# Minibinder mutations against a Strongyloidea Hsp20/alpha crystallin family protein

The target was an Hsp20/alpha crystallin family protein from Strongyloidea.

Target sequence: MSTIEVTTESKVWDWPLQSNEGVVKVINTNDKFEVGLDAQFFSPKEIEVKVCGQDLLIHCRHESRADELGTIAREVHRAYKLPLDVDVTSVKSHLTNRGVLNITASKKK

Starting binder sequence: MRRRRRRLRGYNAYYYEFDLGDGNYLYIFLFYDRRRRRYIEIELYYFERVPYREVERQAERILRSR

Co-folded model of the target and the binder:
């Protein structure tokens, strides 16, 4: 099991008002694998990305946050069964300031 | 979309299966974890349709590793 560093474009996180609608994108070609995941409710510290065998595991958790009507705590676990032709050692992750978690990987040669 | 109730490691979860197109399938468990006081959502993406046993095994693995 390998923990993948979540990089960011900015030291300042604009939680949670990015209106990205959580577009989920999957690109699986002969050359690359990419997935864009809606993570707009989570800061970089709240996101953990791991690779275990051919499984991409993404754990997002935030503590209860107060709003005007109450508090909500969420824990989201996502798993992708990576295509067999993905080079699992090449997996990288990047959280955009719009709240999209981009996971990229190369294909095996 | 078919909504079902399934027991998952003692939780009583809502369970959903989606065909997203282009060979992509999504399986979701949704439940309230009383001990941790939070909503848990488990989203499992596959590039082929898989039997429930495989979906359940993967979800249980995730819950065990928490």
């Amino acid at each position: 099991m390998s923990t993948i560093e979540v990089t960011t474009e900015s030291k300042v996180w604009d939680w949670p008002l990015q209106s990205n609608e959580g577009v989920v994108k999957v690109i699986n070609t002969n050359d690359k694998f990419e997935v864009g995941l809606d993570a707009q409710f989570f800061s970089p510290k709240e996101i953990e990305v791991k690779v275990c065998g051919q499984d991409l595991l993404i754990h997002c958790r935030h503590e209860s946050r107060a709003d005007e009507l109450g508090t909500i705590a969420r824990e989201v676990h996502r798993a992708y069964k990576l295509p067999l032709d993905v080079d699992v050692t090449s997996v990288k992750s990047h959280l955009t300031n719009r709240g999209v978690l981009n996971i990229t990987a190369s294909k095996k040669k | 979309m078919r909504r079902r109730r399934r027991r998952l490691r003692g939780y009583n979860a809502y369970y959903y299966e989606f065909d997203l197109g282009d060979g992509n399938y999504l399986y979701i468990f949704l439940f309230y974890d009383r001990r941790r006081r939070r909503y848990i959502e488990i989203e499992l993406y596959y590039f082929e349709r898989v039997p429930y046993r495989e979906v359940e095994r993967q979800a249980e693995r995730i819950l065990r590793s928490r």

All structures and outcomes described here were predicted computationally, and none was measured.

## The paired strand and the helix

The first design, Y45N, ranked worse than the starting sequence. Tyr45, in the binder's fourth strand, had formed backbone hydrogen bonds with target Ala79 and Lys81 while resting against Tyr80. With asparagine, the binder could not be placed reliably, so a cost from lost aromatic packing could only be inferred.

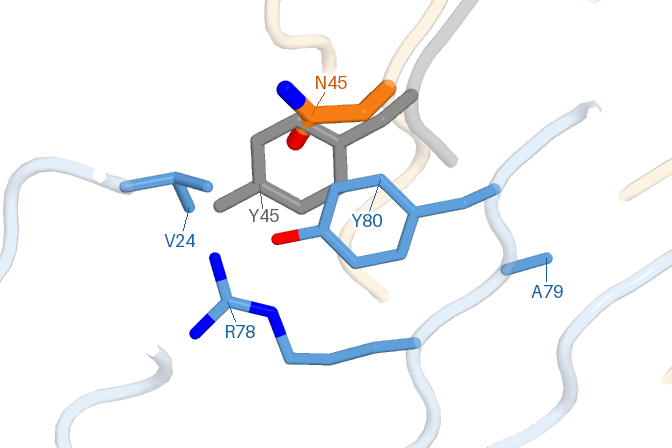
Y45N near target Arg78, Ala79 and Tyr80, with the old side chain in gray, the new one in orange and target residues in blue. The close-ups each come from a single predicted structure, whose polar contacts are dashed; some don't hold up in repeat predictions, and the text doesn't count them.

E41M gave a poorer predicted binder than the starting sequence. This strand position kept its backbone bonds to target Glu75 and His77, and methionine added a contact with Val76. However, the binder shifted, bringing its Tyr39 against target Ile72 and separating its Tyr46 from target Lys81. The added nonpolar contacts apparently did not compensate for the rearrangement.

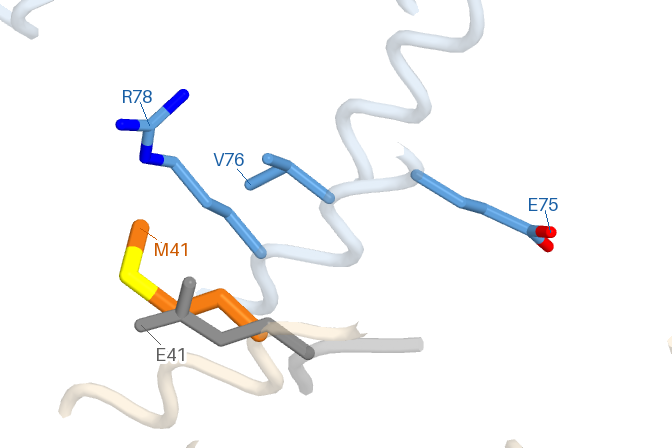
E41M beside target Glu75, Val76 and Arg78.

With R61W, in the binder's helix, the ranking was essentially unchanged, and the mutation was not kept. A salt bridge to target Asp55 gave way to packing against Leu57, while binder Ile42 and Phe47 lost contact with target His77 and Lys81, respectively. Gains and losses may have roughly cancelled.

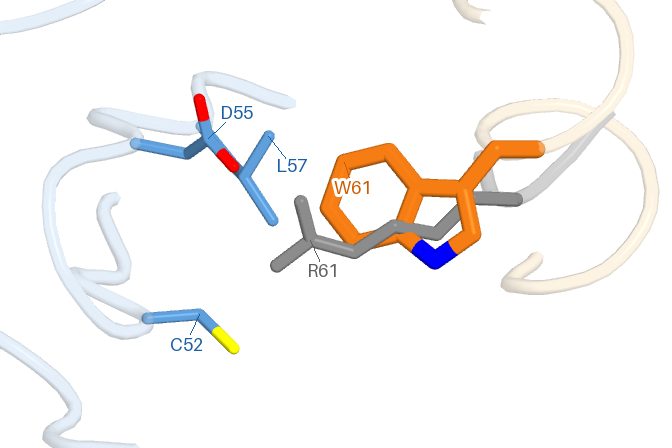
R61W with target Cys52, Asp55 and Leu57.

The I40K design ranked far worse. Binder Ile40 had lain against target Glu75, and although lysine could in principle pair with that acid, no dependable complex was predicted. A branched, strand-favoring side chain probably suited this position better than a long, charged one.

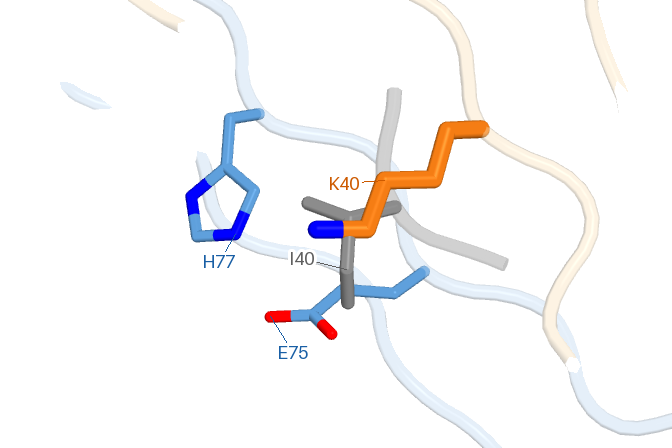
I40K near target Glu75 and His77.

E43D produced a far better predicted binder and became the parent sequence, the basis for subsequent mutations and comparisons. Like glutamate, Asp43 formed backbone bonds with target His77 and Ala79, packed against Arg78 and made a salt bridge to it. Binder Tyr45 and Phe47 also gained contact with target Val26. Holding the same charge on a shorter side chain may have let this end of the strand settle more favorably.

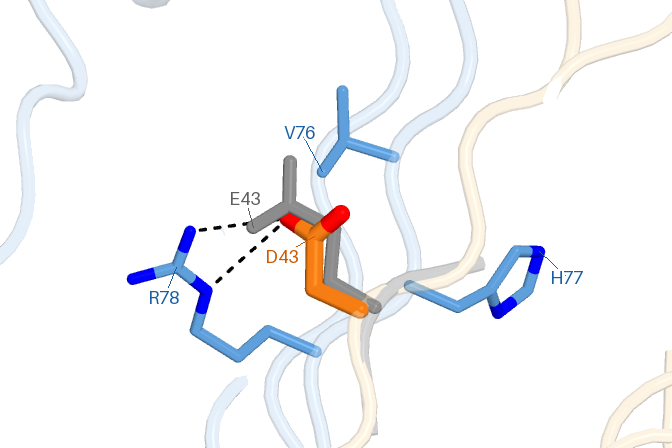
E43D alongside target Val76, His77 and Arg78.

## The strand and its adjoining loop

Together, R38E and Y39Q ranked worse than the parent sequence. Glu38 turned a like-charge approach to target Arg61 into a salt bridge, but gave up the bridge to Glu63 and placed a negative charge near Glu75. Binder Gln39 preserved the backbone bonds to target Ala73 and Glu75. Charge reversal may simply have traded one repulsion for another, although neither mutation was tested alone.

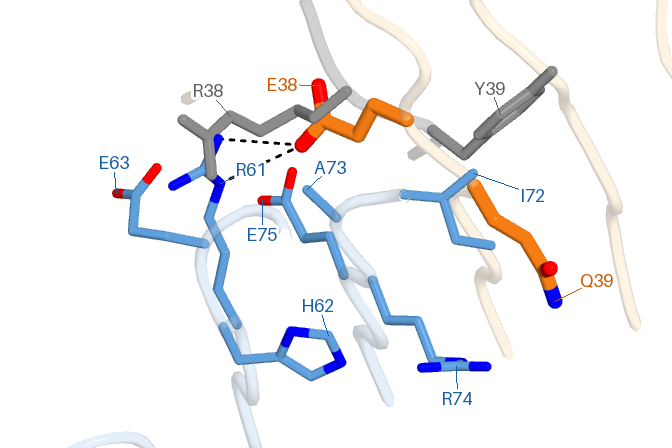
R38E and Y39Q with target Arg61, Glu63, Ala73 and Glu75.

A far poorer predicted binder resulted from Y45M. In the parent sequence, Tyr45 touched both Val26 and Tyr80 of the target, whereas methionine left the binding arrangement uncertain. Hydrophobic character alone seemed an inadequate substitute for the flat, rigid ring.

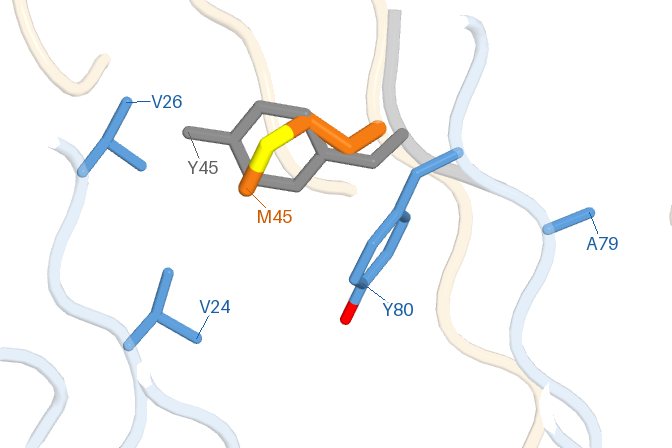
Y45M among target Val24, Val26, Ala79 and Tyr80.

F47M, in the loop after the fourth strand, ranked far worse. Phe47 had covered a nonpolar patch formed by target Val26, Phe33 and Pro83; methionine retained only Pro83 of these and reached the polar Asn28. Target Val26 also lost binder Tyr45 and met binder Asn24 instead. The broad phenyl ring probably fitted this patch better than a flexible chain.

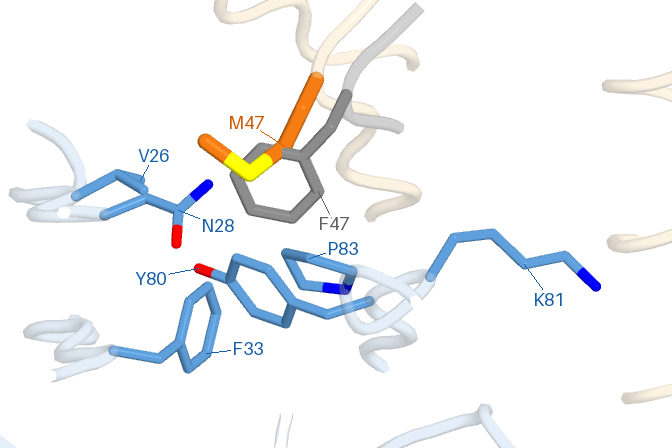
F47M near target Val26, Asn28, Phe33 and Pro83.

The design carrying E41L was a much poorer predicted binder. Leucine kept the backbone bonds to target Glu75 and His77, as well as the Val76 contact that glutamate made in this parent sequence. Binder Tyr45 gained target Val24, and binder Arg57 moved away from the like-charged target Lys81. These contacts did not explain the decline.

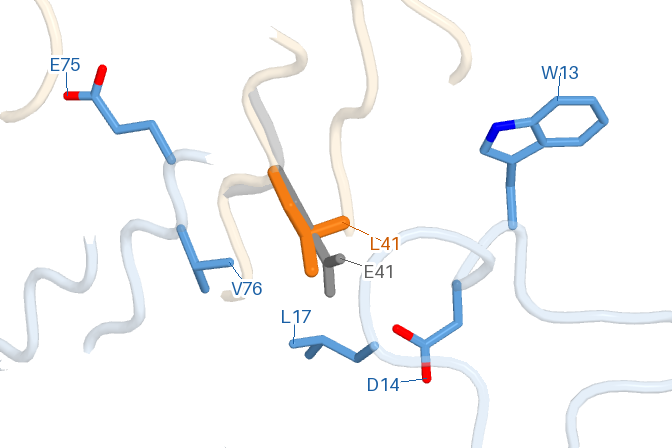
E41L with target Trp13, Asp14, Leu17, Glu75 and Val76, the old binder superimposed on the new pose.

Y46G ranked far below the parent sequence. Tyr46 had leaned on target Lys81, whereas glycine made no consistent contact. The binder shifted, and its Phe47 left target Val26 and Phe33. Glycine lacks a side chain and makes strands more flexible, which may have loosened the neighboring loop.

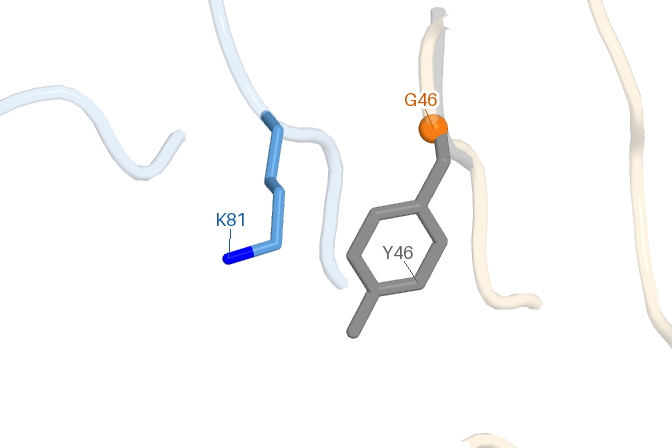
Y46G beside target Lys81.

I40V ranked better and joined E43D in the parent sequence. Valine lay against target Glu75 just as isoleucine had, so the contacts offered no clear reason. Unlike lysine, both residues branch at the beta carbon, and the smaller may have fitted more easily while still favoring a strand.

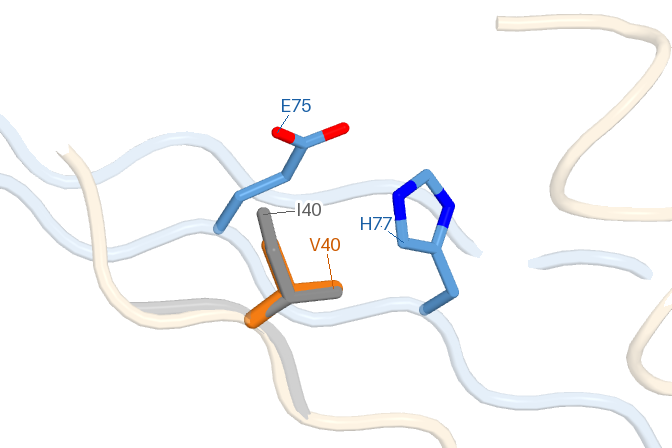
I40V near target Glu75 and His77, with the old binder overlaid on the new pose.

## The strand and the surfaces flanking it

Combining L20E with Q58W yielded a better predicted binder, and both were carried forward. Position 20, in the binder's second strand, had no persistent target contact before or after. In the helix, Gln58 had hydrogen-bonded to target Asp55, whereas Trp58 spread across Asp55, Ala79, Tyr80 and Lys81. Binder Arg57 also no longer approached target Lys81. The large indole surface was a plausible source of the gain, but the two mutations were not separated.

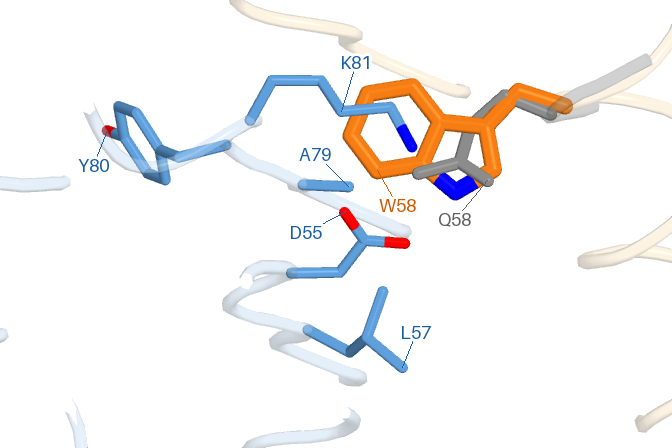
Q58W with target Asp55, Leu57, Ala79, Tyr80 and Lys81.

Y39W ranked level with the parent sequence and was not retained. The backbone bonds to target Ala73 and Glu75 persisted, and the larger ring found no new partner, consistent with a position that contributed mainly through its backbone.

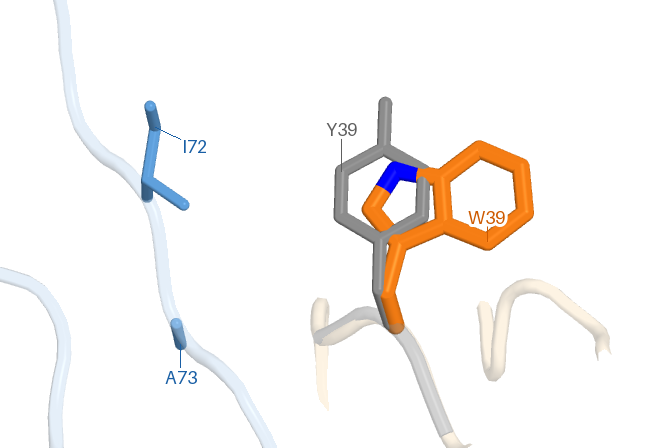
Y39W beside target Ile72 and Ala73.

The pair N24I and Y46E made a far poorer predicted binder. Ile24, in the third strand, packed against target Val26, which asparagine had only grazed, and Glu46 added a salt bridge to its contact with target Lys81. Among other changes, binder Trp58 lost target Asp55. The mostly favorable-looking contacts did not account for the result; loss of the Tyr46 ring would be consistent with Y46G, but was not isolated here.

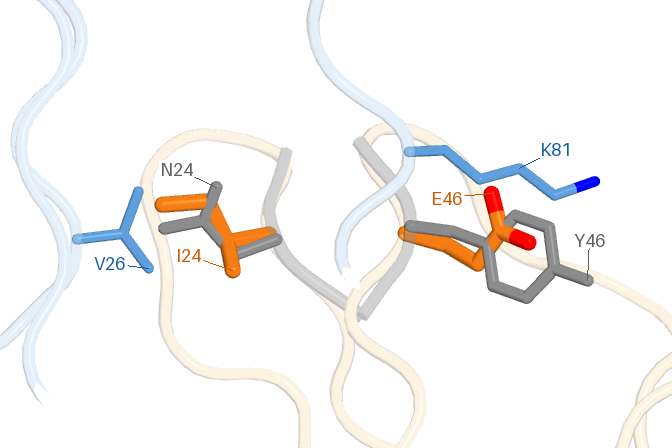
N24I and Y46E with target Val26 and Lys81.

Y14I with Y45N ranked worse. Neither residue at binder position 14, in the second strand, engaged the target steadily. Asn45 kept the backbone bonds to target Ala79 and Lys81 and still touched Tyr80. Its smaller surface may have been the cost, in line with Y45N alone, although an effect of Y14I could not be excluded.

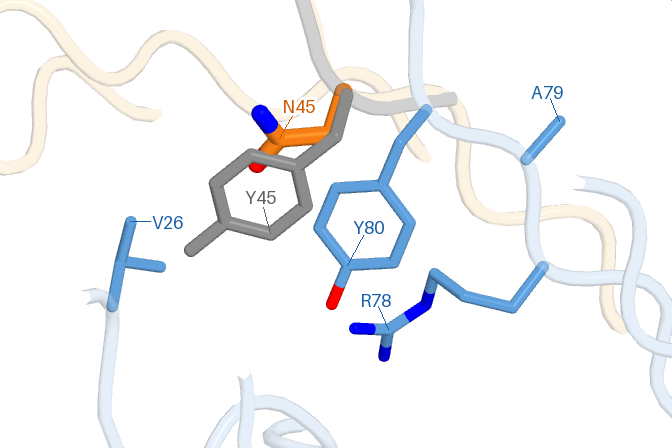
Y45N near target Val26, Arg78, Ala79 and Tyr80.

When N24L accompanied Y45N, the design ranked about the same as the parent sequence, which stayed in place. Leu24 made fuller contact with target Val26, and Asn45 added a hydrogen bond to the backbone of target Ala79, while binder Phe47 lost target Lys81. The new interactions may have offset the missing tyrosine, but N24L was never tested alone.

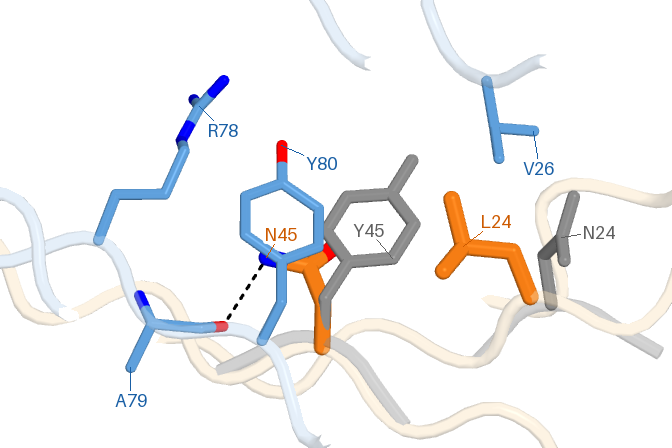
N24L and Y45N with target Val26, Arg78, Ala79 and Tyr80.

N24W plus R66T gave a comparable predicted binder and was not adopted. Trp24 covered target Val26, Phe33 and Pro83, while binder Phe47 lost the first two and gained Leu82. At the binder's C terminus, Thr66 exchanged a salt bridge with target Glu75 for contacts with His59 and His77, and binder Val40 also lost Glu75. One ring appeared to have replaced another on the same patch, with little net benefit.

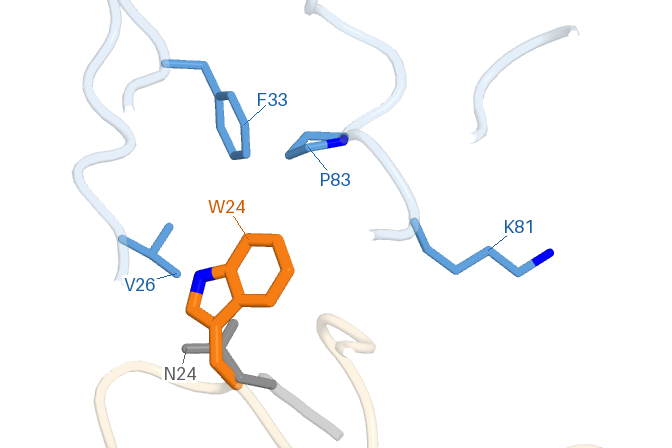
N24W among target Val26, Phe33, Lys81 and Pro83.

## The interface as a whole

The best design carried L20E, I40V, E43D and Q58W. It ranked far better than the starting sequence, and its interface was predicted with confidence.

Final binder sequence: MRRRRRRLRGYNAYYYEFDEGDGNYLYIFLFYDRRRRRYVEIDLYYFERVPYREVERWAERILRSR

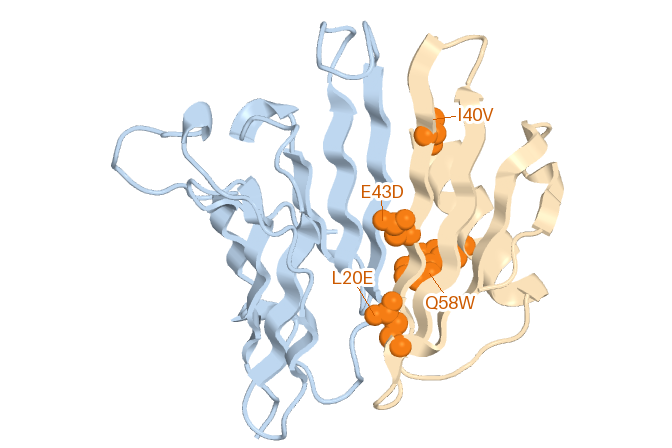
The final complex, with the target in pale blue, the binder in pale orange and the side chains changed by L20E, I40V, E43D and Q58W as orange spheres.

The predictions favored a binder strand paired with target Ala73 to Lys81 through the backbones of binder positions 39, 41, 43 and 45. Along it, they preferred a small branched residue at 40 and a short acid at 43, facing target Arg78. Arg38 bridged to target Glu63 and Glu75, and Arg66 to Glu75, while binder Ile42 and Ile62 lay against target His77. Position 39 accepted either tyrosine or tryptophan.

Aromatic side chains were favored at the strand's far end: Tyr45 against target Tyr80, Tyr46 against Lys81, and Phe47 on the Val26, Phe33 and Pro83 patch. Binder Trp58, introduced together with Glu20, extended this packing from the helix.

The predictions argued against lysine at 40, methionine or leucine in place of Glu41, the combination of R38E and Y39Q, and removal of the rings at 45 to 47. An extra salt bridge or nonpolar contact did not reliably improve predicted binding, particularly when existing aromatic packing was given up in the same design.